User: What is the target, and where does the binder sit on it? These are the sequences.

Target: MKFTLENQYLNGVVELMQRMPLAGYQSMARTRFIRVLKNPVQELADANKDLLNEFGQKDSDGEPVIEDGNYKLKPDKIQAYRDSYEKLMNESAEIDKGTYTRHKEDVQDILKHCDLKLSGNEATIYAALCDALDVNFDEKEGK

Starting binder: MKSEAEKLLEEIKEVIKSGKEKEYLLGASVYEQMKKFKNEKDDEIAIRAFELLFEYILKLLDKLN

Predicted complex (target, then binder):
Amino acid sequence: MKFTLENQYLNGVVELMQRMPLAGYQSMARTRFIRVLKNPVQELADANKDLLNEFGQKDSDGEPVIEDGNYKLKPDKIQAYRDSYEKLMNESAEIDKGTYTRHKEDVQDILKHCDLKLSGNEATIYAALCDALDVNFDEKEGK
Amino acid sequence: MKSEAEKLLEEIKEVIKSGKEKEYLLGASVYEQMKKFKNEKDDEIAIRAFELLFEYILKLLDKLN
Repeated sequence: MKFTLENQYLNGVVELMQRMPLAGYQSMARTRFIRVLKNPVQELADANKDLLNEFGQKDSDGEPVIEDGNYKLKPDKIQAYRDSYEKLMNESAEIDKGTYTRHKEDVQDILKHCDLKLSGNEATIYAALCDALDVNFDEKEGK
Repeated sequence: MKSEAEKLLEEIKEVIKSGKEKEYLLGASVYEQMKKFKNEKDDEIAIRAFELLFEYILKLLDKLN
């Protein structure tokens, strides 16, 4: 399965696909699709942690400064962190993973027939995933 | 008085604790809220919210293996 997806949608897509009420073969197809996203999500989490390490305050032992459970950024680096984070979230993950021959088509069918009522950010994530997987709603089913 | 970032962090913690996280798309919500934050304290709080979100999503993905 090969597609690209902006990093900002990765976590939301995992949650969206997990919520879908599916059974049998479609539930297997959904679960295998979610597994494809594990490495991209881990890479994004690691990249964000690298940004925190770059822009965060360190104590005398070189460990991150945390106050009330929050990272303390260097005051003169907060905008730089923000810019880097926004750039990171707007970059795309490239997914190219061998699964099974019709896996993309099966996920397209799942998305095309989605029964969830979506609003706000949920609808944005759904649209982004449909675009990434080339889901076509206007085409007559059959061929 | 709580800032918008503090309200967001509390909301995420409650969703994770209550088990309602299955009904929310926290990733898009946290990122969209961070775009609106305009001060250094809110950014640091939003960073913690993202760390909690990544921990949650990676834990969910581990259960599927």

Model: The target is a DUF1617 family protein from Lactobacillaceae. Its site is mostly helical, mixing nonpolar residues such as Val14, Ile34, Val41 and Tyr85 with charged ones such as Glu15, Lys38 and Arg82. The 65-residue minibinder meets it with its second and third helices and nearby loops. All structures and outcomes here come from comparing computed models, not from measurements.

User: Where does the L25N variant stand relative to the starting binder?

Model: Far ahead in predicted binding, so it becomes the parent, the design on which further mutations are made. In a binder loop, Leu25 rests against target Glu15, Leu16 and Glu122. Asn25 gives up Leu16 but hydrogen-bonds to the target's Glu122 and Gly12 backbone. A small amide probably suits this polar spot better.

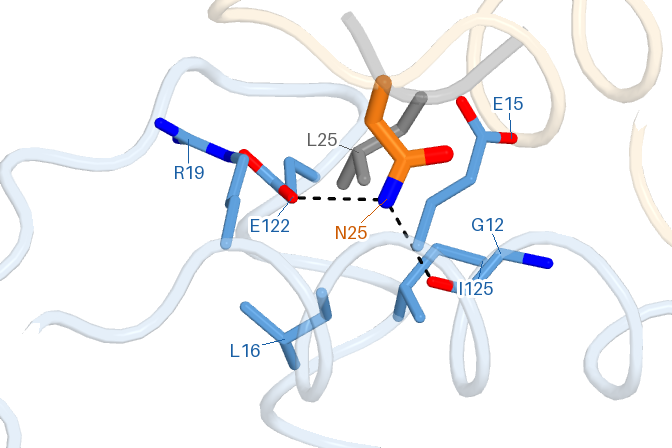
L25N, with the old side chain gray, the new one orange, and target residues including Gly12, Glu15 and Glu122 blue. These views use one predicted model apiece and draw its polar contacts as dashes; the text goes by what most predictions agree on, which may be fewer bonds.

User: After L53H, does the binder bind more or less avidly?

Model: Much less avidly, the prediction suggests. Both side chains touch target Asn11 from the third helix, but with histidine the binder shifts and its Asn25 loses target Gly12. The polar ring may fit poorly where leucine sits.

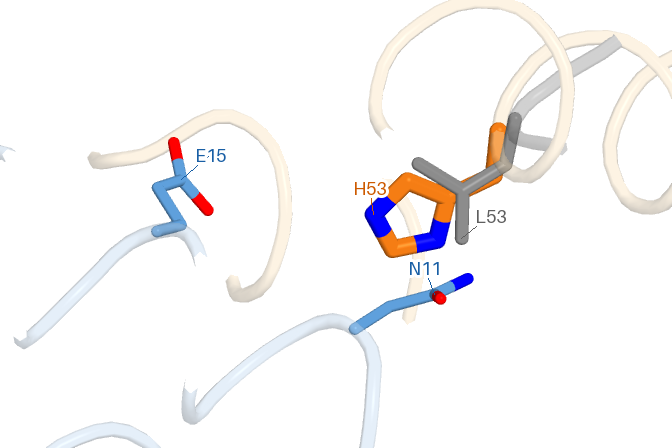
L53H beside target Asn11 and Glu15.

User: Does R48Q weaken binding?

Model: Yes, it is predicted to. Arg48, in the binder's third helix, hydrogen-bonds to Asn70 in a target loop. Gln48 lies against Gly69 and Asn70 there without that bond, so arginine's reach or charge may matter.

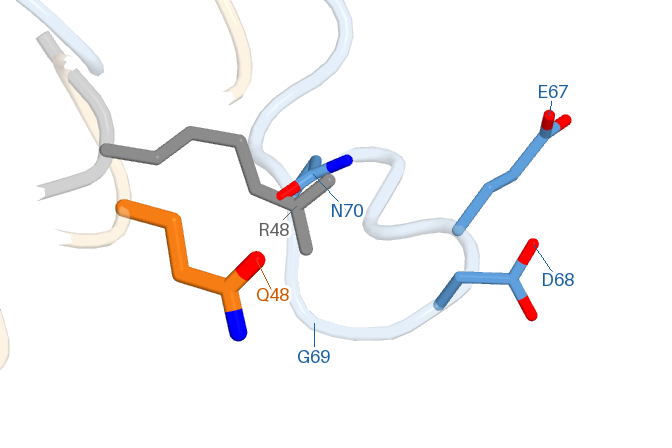
R48Q near target Asp68, Gly69 and Asn70.

User: Will the target be bound less tightly after Y24D?

Model: Yes, less tightly, as modelled. The binder's loop residue Tyr24 only grazes target Glu15 and Arg19. Asp24 gains a hydrogen bond to target Ser119, but binder Asn25 loses its bond to target Glu122. Extra negative charge may unsettle the loop beside this acidic patch.

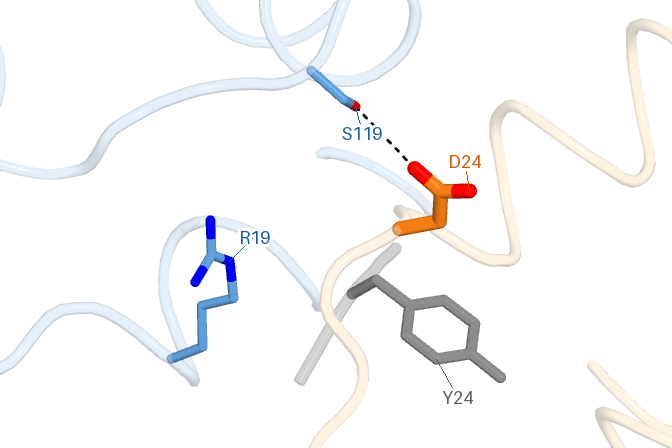
Y24D with target Arg19 and Ser119.

User: Following K22P/L61I, how does the binder compare with the parent?

Model: It is predicted to bind better and becomes the new parent. In the binder's loop, Lys22 has no stable contact, while Pro22 brushes target Glu15. In its third helix, Ile61 keeps leucine's contacts with target Val14, Ile34 and Lys38, though here not Val41. The contacts don't explain the gain; proline might stiffen the loop, but neither mutation is tested alone.

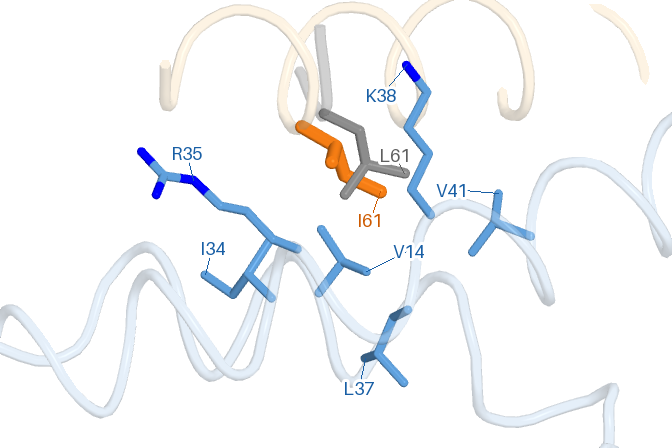
L61I among target Val14, Ile34, Lys38 and Val41.

User: Is the N25Y/L26K variant worse at binding than the parent?

Model: Yes, far worse in the prediction. Binder Tyr25 touches target Glu15 but lacks asparagine's hydrogen bonds to Gly12 and Glu122. The binder's backbone at positions 26 and 27, where the second helix begins, also loses its bonds to target Glu15. Losing this network probably does the damage, though either mutation could be responsible.

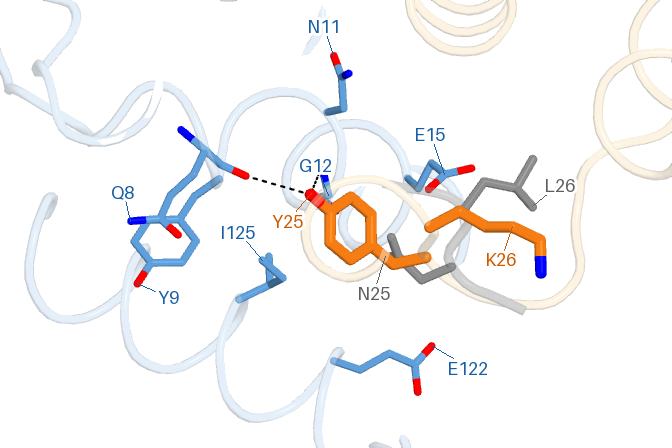
N25Y/L26K near target Gly12, Glu15 and Glu122.

User: Where does L53R/I57R stand against the parent?

Model: Far behind in computed binding. In the binder's third helix, Arg53 retains little of leucine's contact with target Asn11. Arg57 forms a salt bridge with target Glu15 but loses isoleucine's contacts with Asn11 and Val41. The new charge pair apparently cannot replace close nonpolar packing.

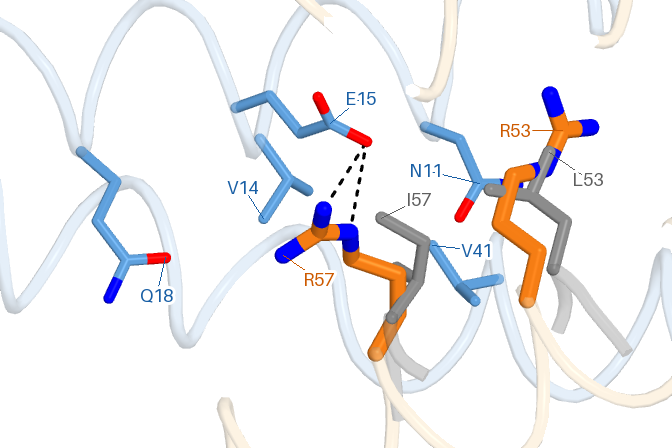
L53R/I57R with target Asn11, Val14, Glu15 and Val41.

User: After E51Q/L60T, is binding more or less avid?

Model: Apparently neither; predicted binding is about the same, and the parent stays. These third-helix positions keep their partners, 51 against target Leu52 and 60 against target Gln18.

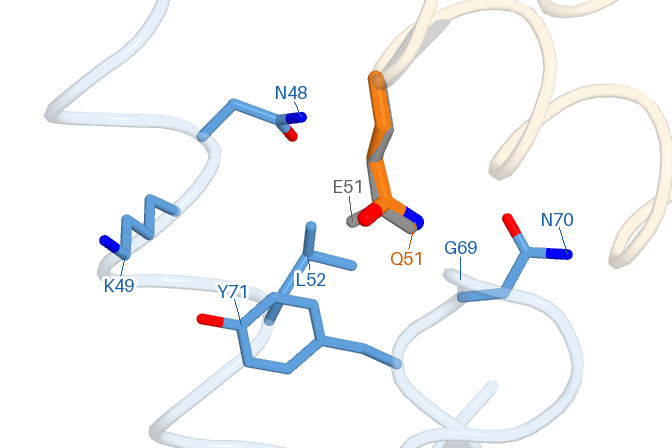
E51Q near target Asn48, Lys49 and Leu52.

User: Does L64Y weaken binding?

Model: No, modelled binding looks unaffected. Near the binder's end, Tyr64 keeps leucine's contact with target Ile34 and its backbone bond to target Arg35, and also reaches Gln18 and Thr31. The added contact brings no evident benefit, so leucine stays.

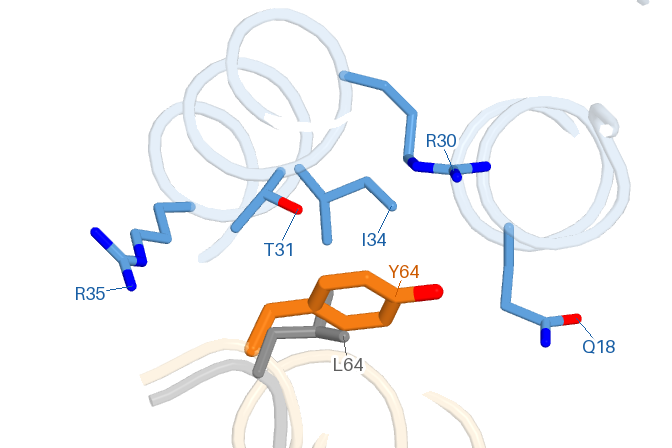
L64Y with target Gln18, Thr31, Ile34 and Arg35.

User: Will the target be held less tightly after A28D?

Model: No, about equally tightly, by prediction. In the binder's second helix, Asp28 touches target Asn121 and Ile125 as alanine does. It adds a hydrogen bond to Asn121 while binder Asn25 loses one to target Glu122, perhaps an even trade. Alanine stays.

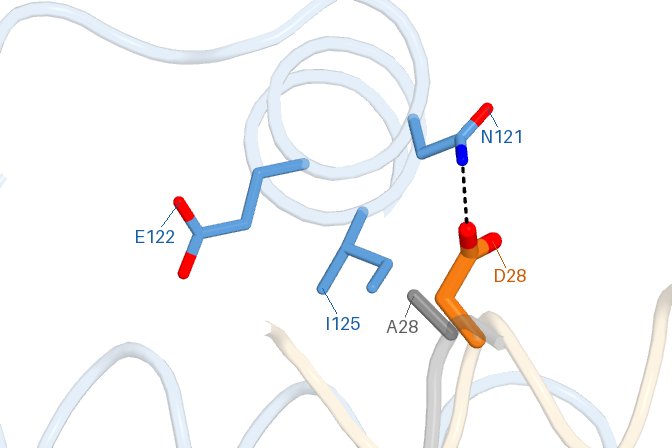
A28D beside target Asn121, Glu122 and Ile125.

User: Following N25E, how does binding compare with the parent's?

Model: It is predicted to be worse. Binder Glu25 hydrogen-bonds to target Ser119, but loses the bonds to Gly12 and Glu122 and puts a negative charge near the latter. Like leucine and tyrosine, it misses the target's Gly12 backbone, which suggests why asparagine is preferred.

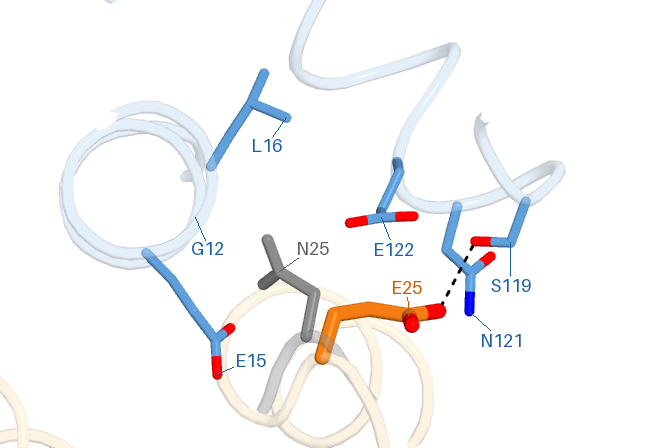
N25E near target Gly12, Ser119 and Glu122.

User: Is the F37A/D43L variant worse at binding than the parent?

Model: No, it is predicted to be better, and it becomes the parent. In the binder's third helix, Asp43 only skims target Ile78, whereas Leu43 nestles against Leu73, Tyr81 and Arg82. The binder's loop residue 37 keeps its backbone bond to target Arg82. Filling a largely nonpolar patch plausibly helps, although the two mutations are not separated.

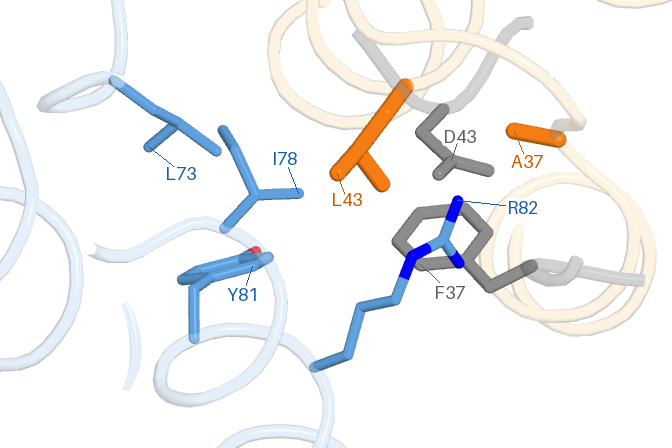
F37A/D43L with target Leu73, Ile78, Tyr81 and Arg82.

User: Where does E40K stand relative to this parent?

Model: Level in predicted binding, so it is not kept. On the binder's third helix, Lys40 retains glutamate's contact with target Ile78 and hydrogen-bonds to the target's Leu73 backbone. Repulsion from nearby target Lys72 may cancel that gain.

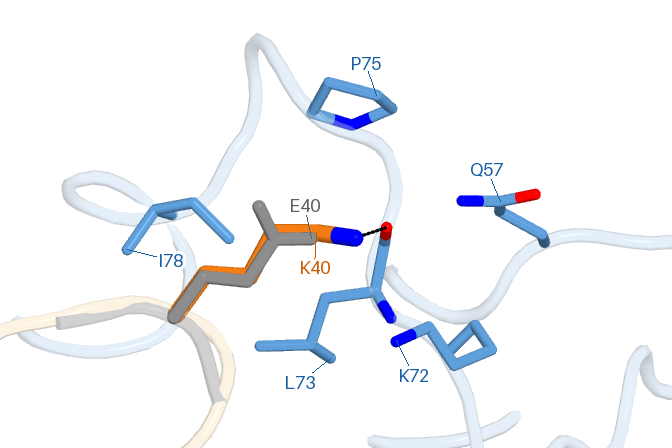
E40K beside target Lys72, Leu73 and Ile78.

User: After Y31F, does the binder bind more or less avidly?

Model: Neither, according to the prediction. In the binder's second helix, Phe31 still lies against target Gln8, Tyr85 and Met89, but loses tyrosine's hydrogen bond to Glu86. The hydroxyl seems dispensable, though the parent keeps it.

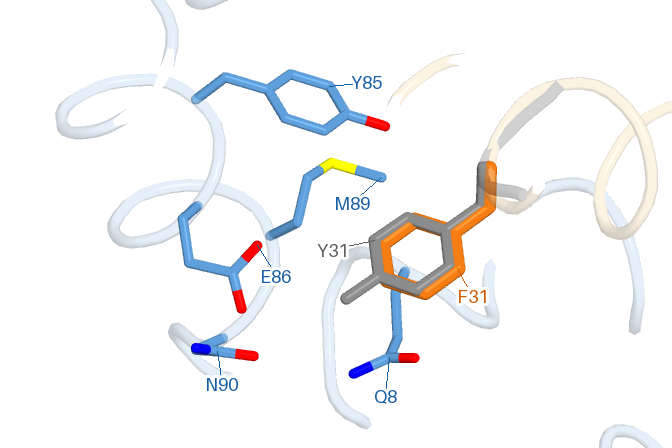
Y31F among target Gln8, Tyr85, Glu86 and Met89.

User: Does E40K/F50T weaken binding?

Model: No, computed binding is about the same, and the parent stays. Binder Lys40 again bonds to the target's Leu73 backbone near Lys72. In the third helix, binder Phe50 contacts target Asn48, Tyr85 and Met89, while Thr50 hardly reaches Asn48. The contacts don't explain why that loss is tolerated.

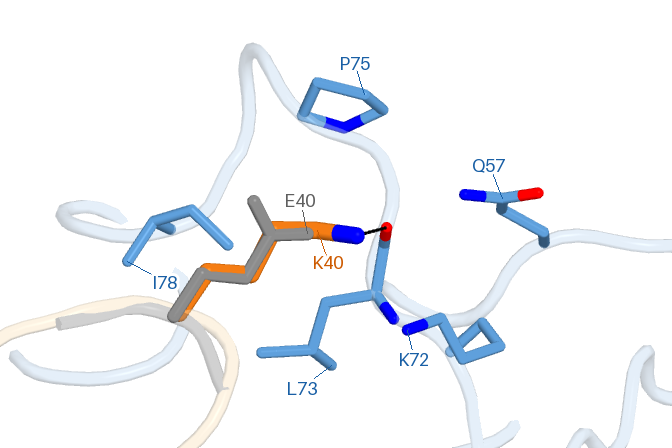
E40K with target Lys72, Leu73 and Pro75.

User: Will the target be bound less tightly after A28I/E44R?

Model: Yes, weaker binding is expected. Binder Ile28 keeps alanine's contacts and adds target Tyr9. In the third helix, binder Arg44 loses glutamate's salt bridge to target Lys72 and bond to the Leu73 backbone, bonding to the Glu67 backbone instead. Binder Leu43 also leaves target Leu73 and Tyr81. The charge reversal may be responsible, but so may the bulkier residue at 28.

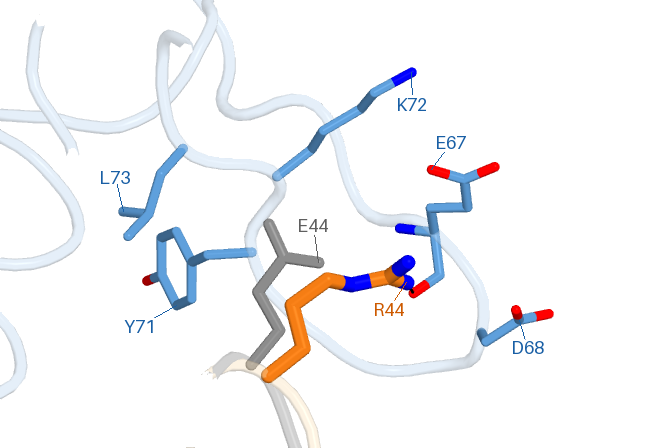
E44R near target Glu67, Lys72 and Leu73.

User: Following E44Q/L64Q, how does the binder compare?

Model: It is predicted to bind comparably, and neither mutation is kept. Binder Gln44 loses the links to target Lys72 and Leu73, merely brushing that loop. Binder Gln64 keeps leucine's contacts and adds hydrogen bonds to target Gln18 and Thr31. Either the changes offset each other or both matter little.

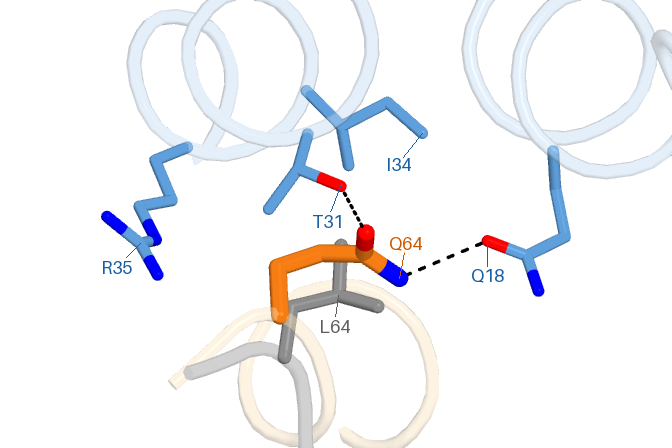
L64Q beside target Gln18, Thr31, Ile34 and Arg35.

User: Is M34Y/F50T worse at binding than the parent?

Model: No, it is equivalent as modelled, so the parent stays. In the binder's second helix, Met34 lies against target Tyr81 and Tyr85. Tyr34 keeps the latter, leans on target Arg82 and hydrogen-bonds to Glu86. Binder Thr50 again sheds most of phenylalanine's packing, suggesting that the ring is not essential.

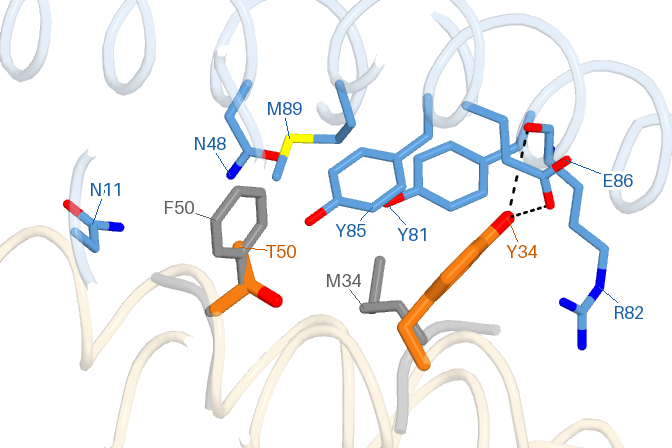
M34Y/F50T with target Asn48, Arg82, Tyr85 and Glu86.

User: Where does L26Y/I47H stand relative to the parent?

Model: Behind it in predicted binding. Binder Tyr26 keeps the backbone bond to target Glu15 but not leucine's packing there. In the third helix, binder His47 retains isoleucine's contacts with target Leu52 and Tyr81 and hydrogen-bonds to the latter, but loses Leu73. A polar ring may suit that greasy patch poorly, though neither mutation is isolated.

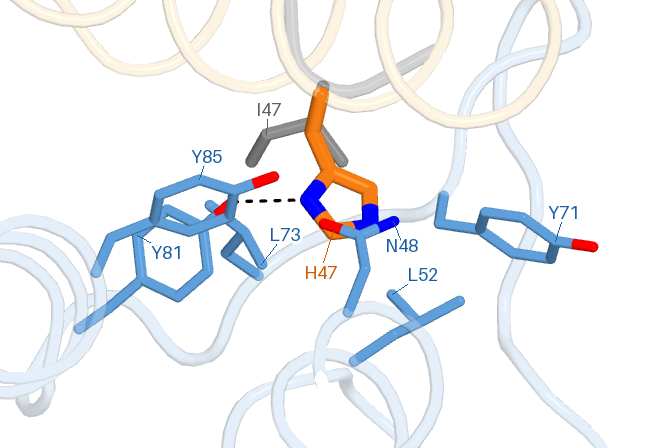
I47H among target Leu52, Leu73 and Tyr81.

User: Which design is best overall?

Model: The one carrying K22P/L25N/F37A/D43L/L61I. It is predicted to bind far better than the start, with a confidently modelled interface.

Final binder: MKSEAEKLLEEIKEVIKSGKEPEYNLGASVYEQMKKAKNEKDLEIAIRAFELLFEYILKLIDKLN

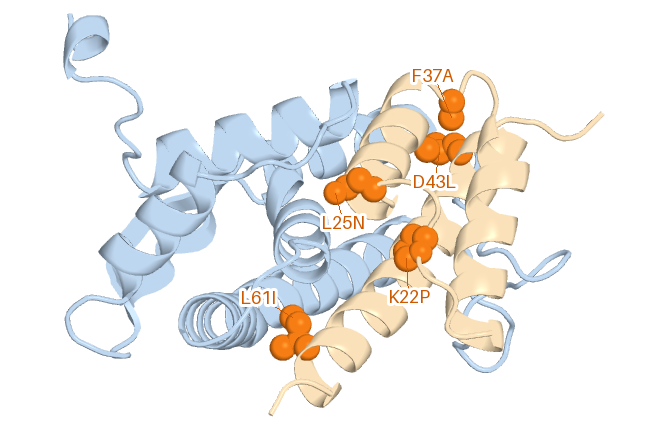
The final complex, with the target pale blue, the binder pale orange and side chains that differ from the start as orange spheres.

User: What does this target want from a binder?

Model: The predictions most clearly favor asparagine at binder position 25, bonding to the target's Gly12 backbone, while the binder's backbone at 26 and 27 engages target Glu15. They also favor a nonpolar face on the third helix. There, binder Leu43 and Ile47 cover target Leu73 and Tyr81, and binder Leu53, Phe54, Ile57 and Ile61 run across target Asn11, Val14, Ile34 and Val41, though Phe54 is never varied. Arginine is preferred to glutamine at binder position 48, and Pro22, Ala37, Leu43 and Ile61 are supported only as parts of pairs.

Binder positions 31, 34, 40, 50, 51, 60 and 64 tolerate the replacements tried, and an extra hydrogen bond is no guarantee of improvement. The predictions argue against acidic residues at binder positions 24 and 25 and histidine at 53. Less certainly, since the evidence comes from paired mutations, they disfavor tyrosine at 25 with lysine at 26, arginine at 44, 53 or 57, and histidine at 47.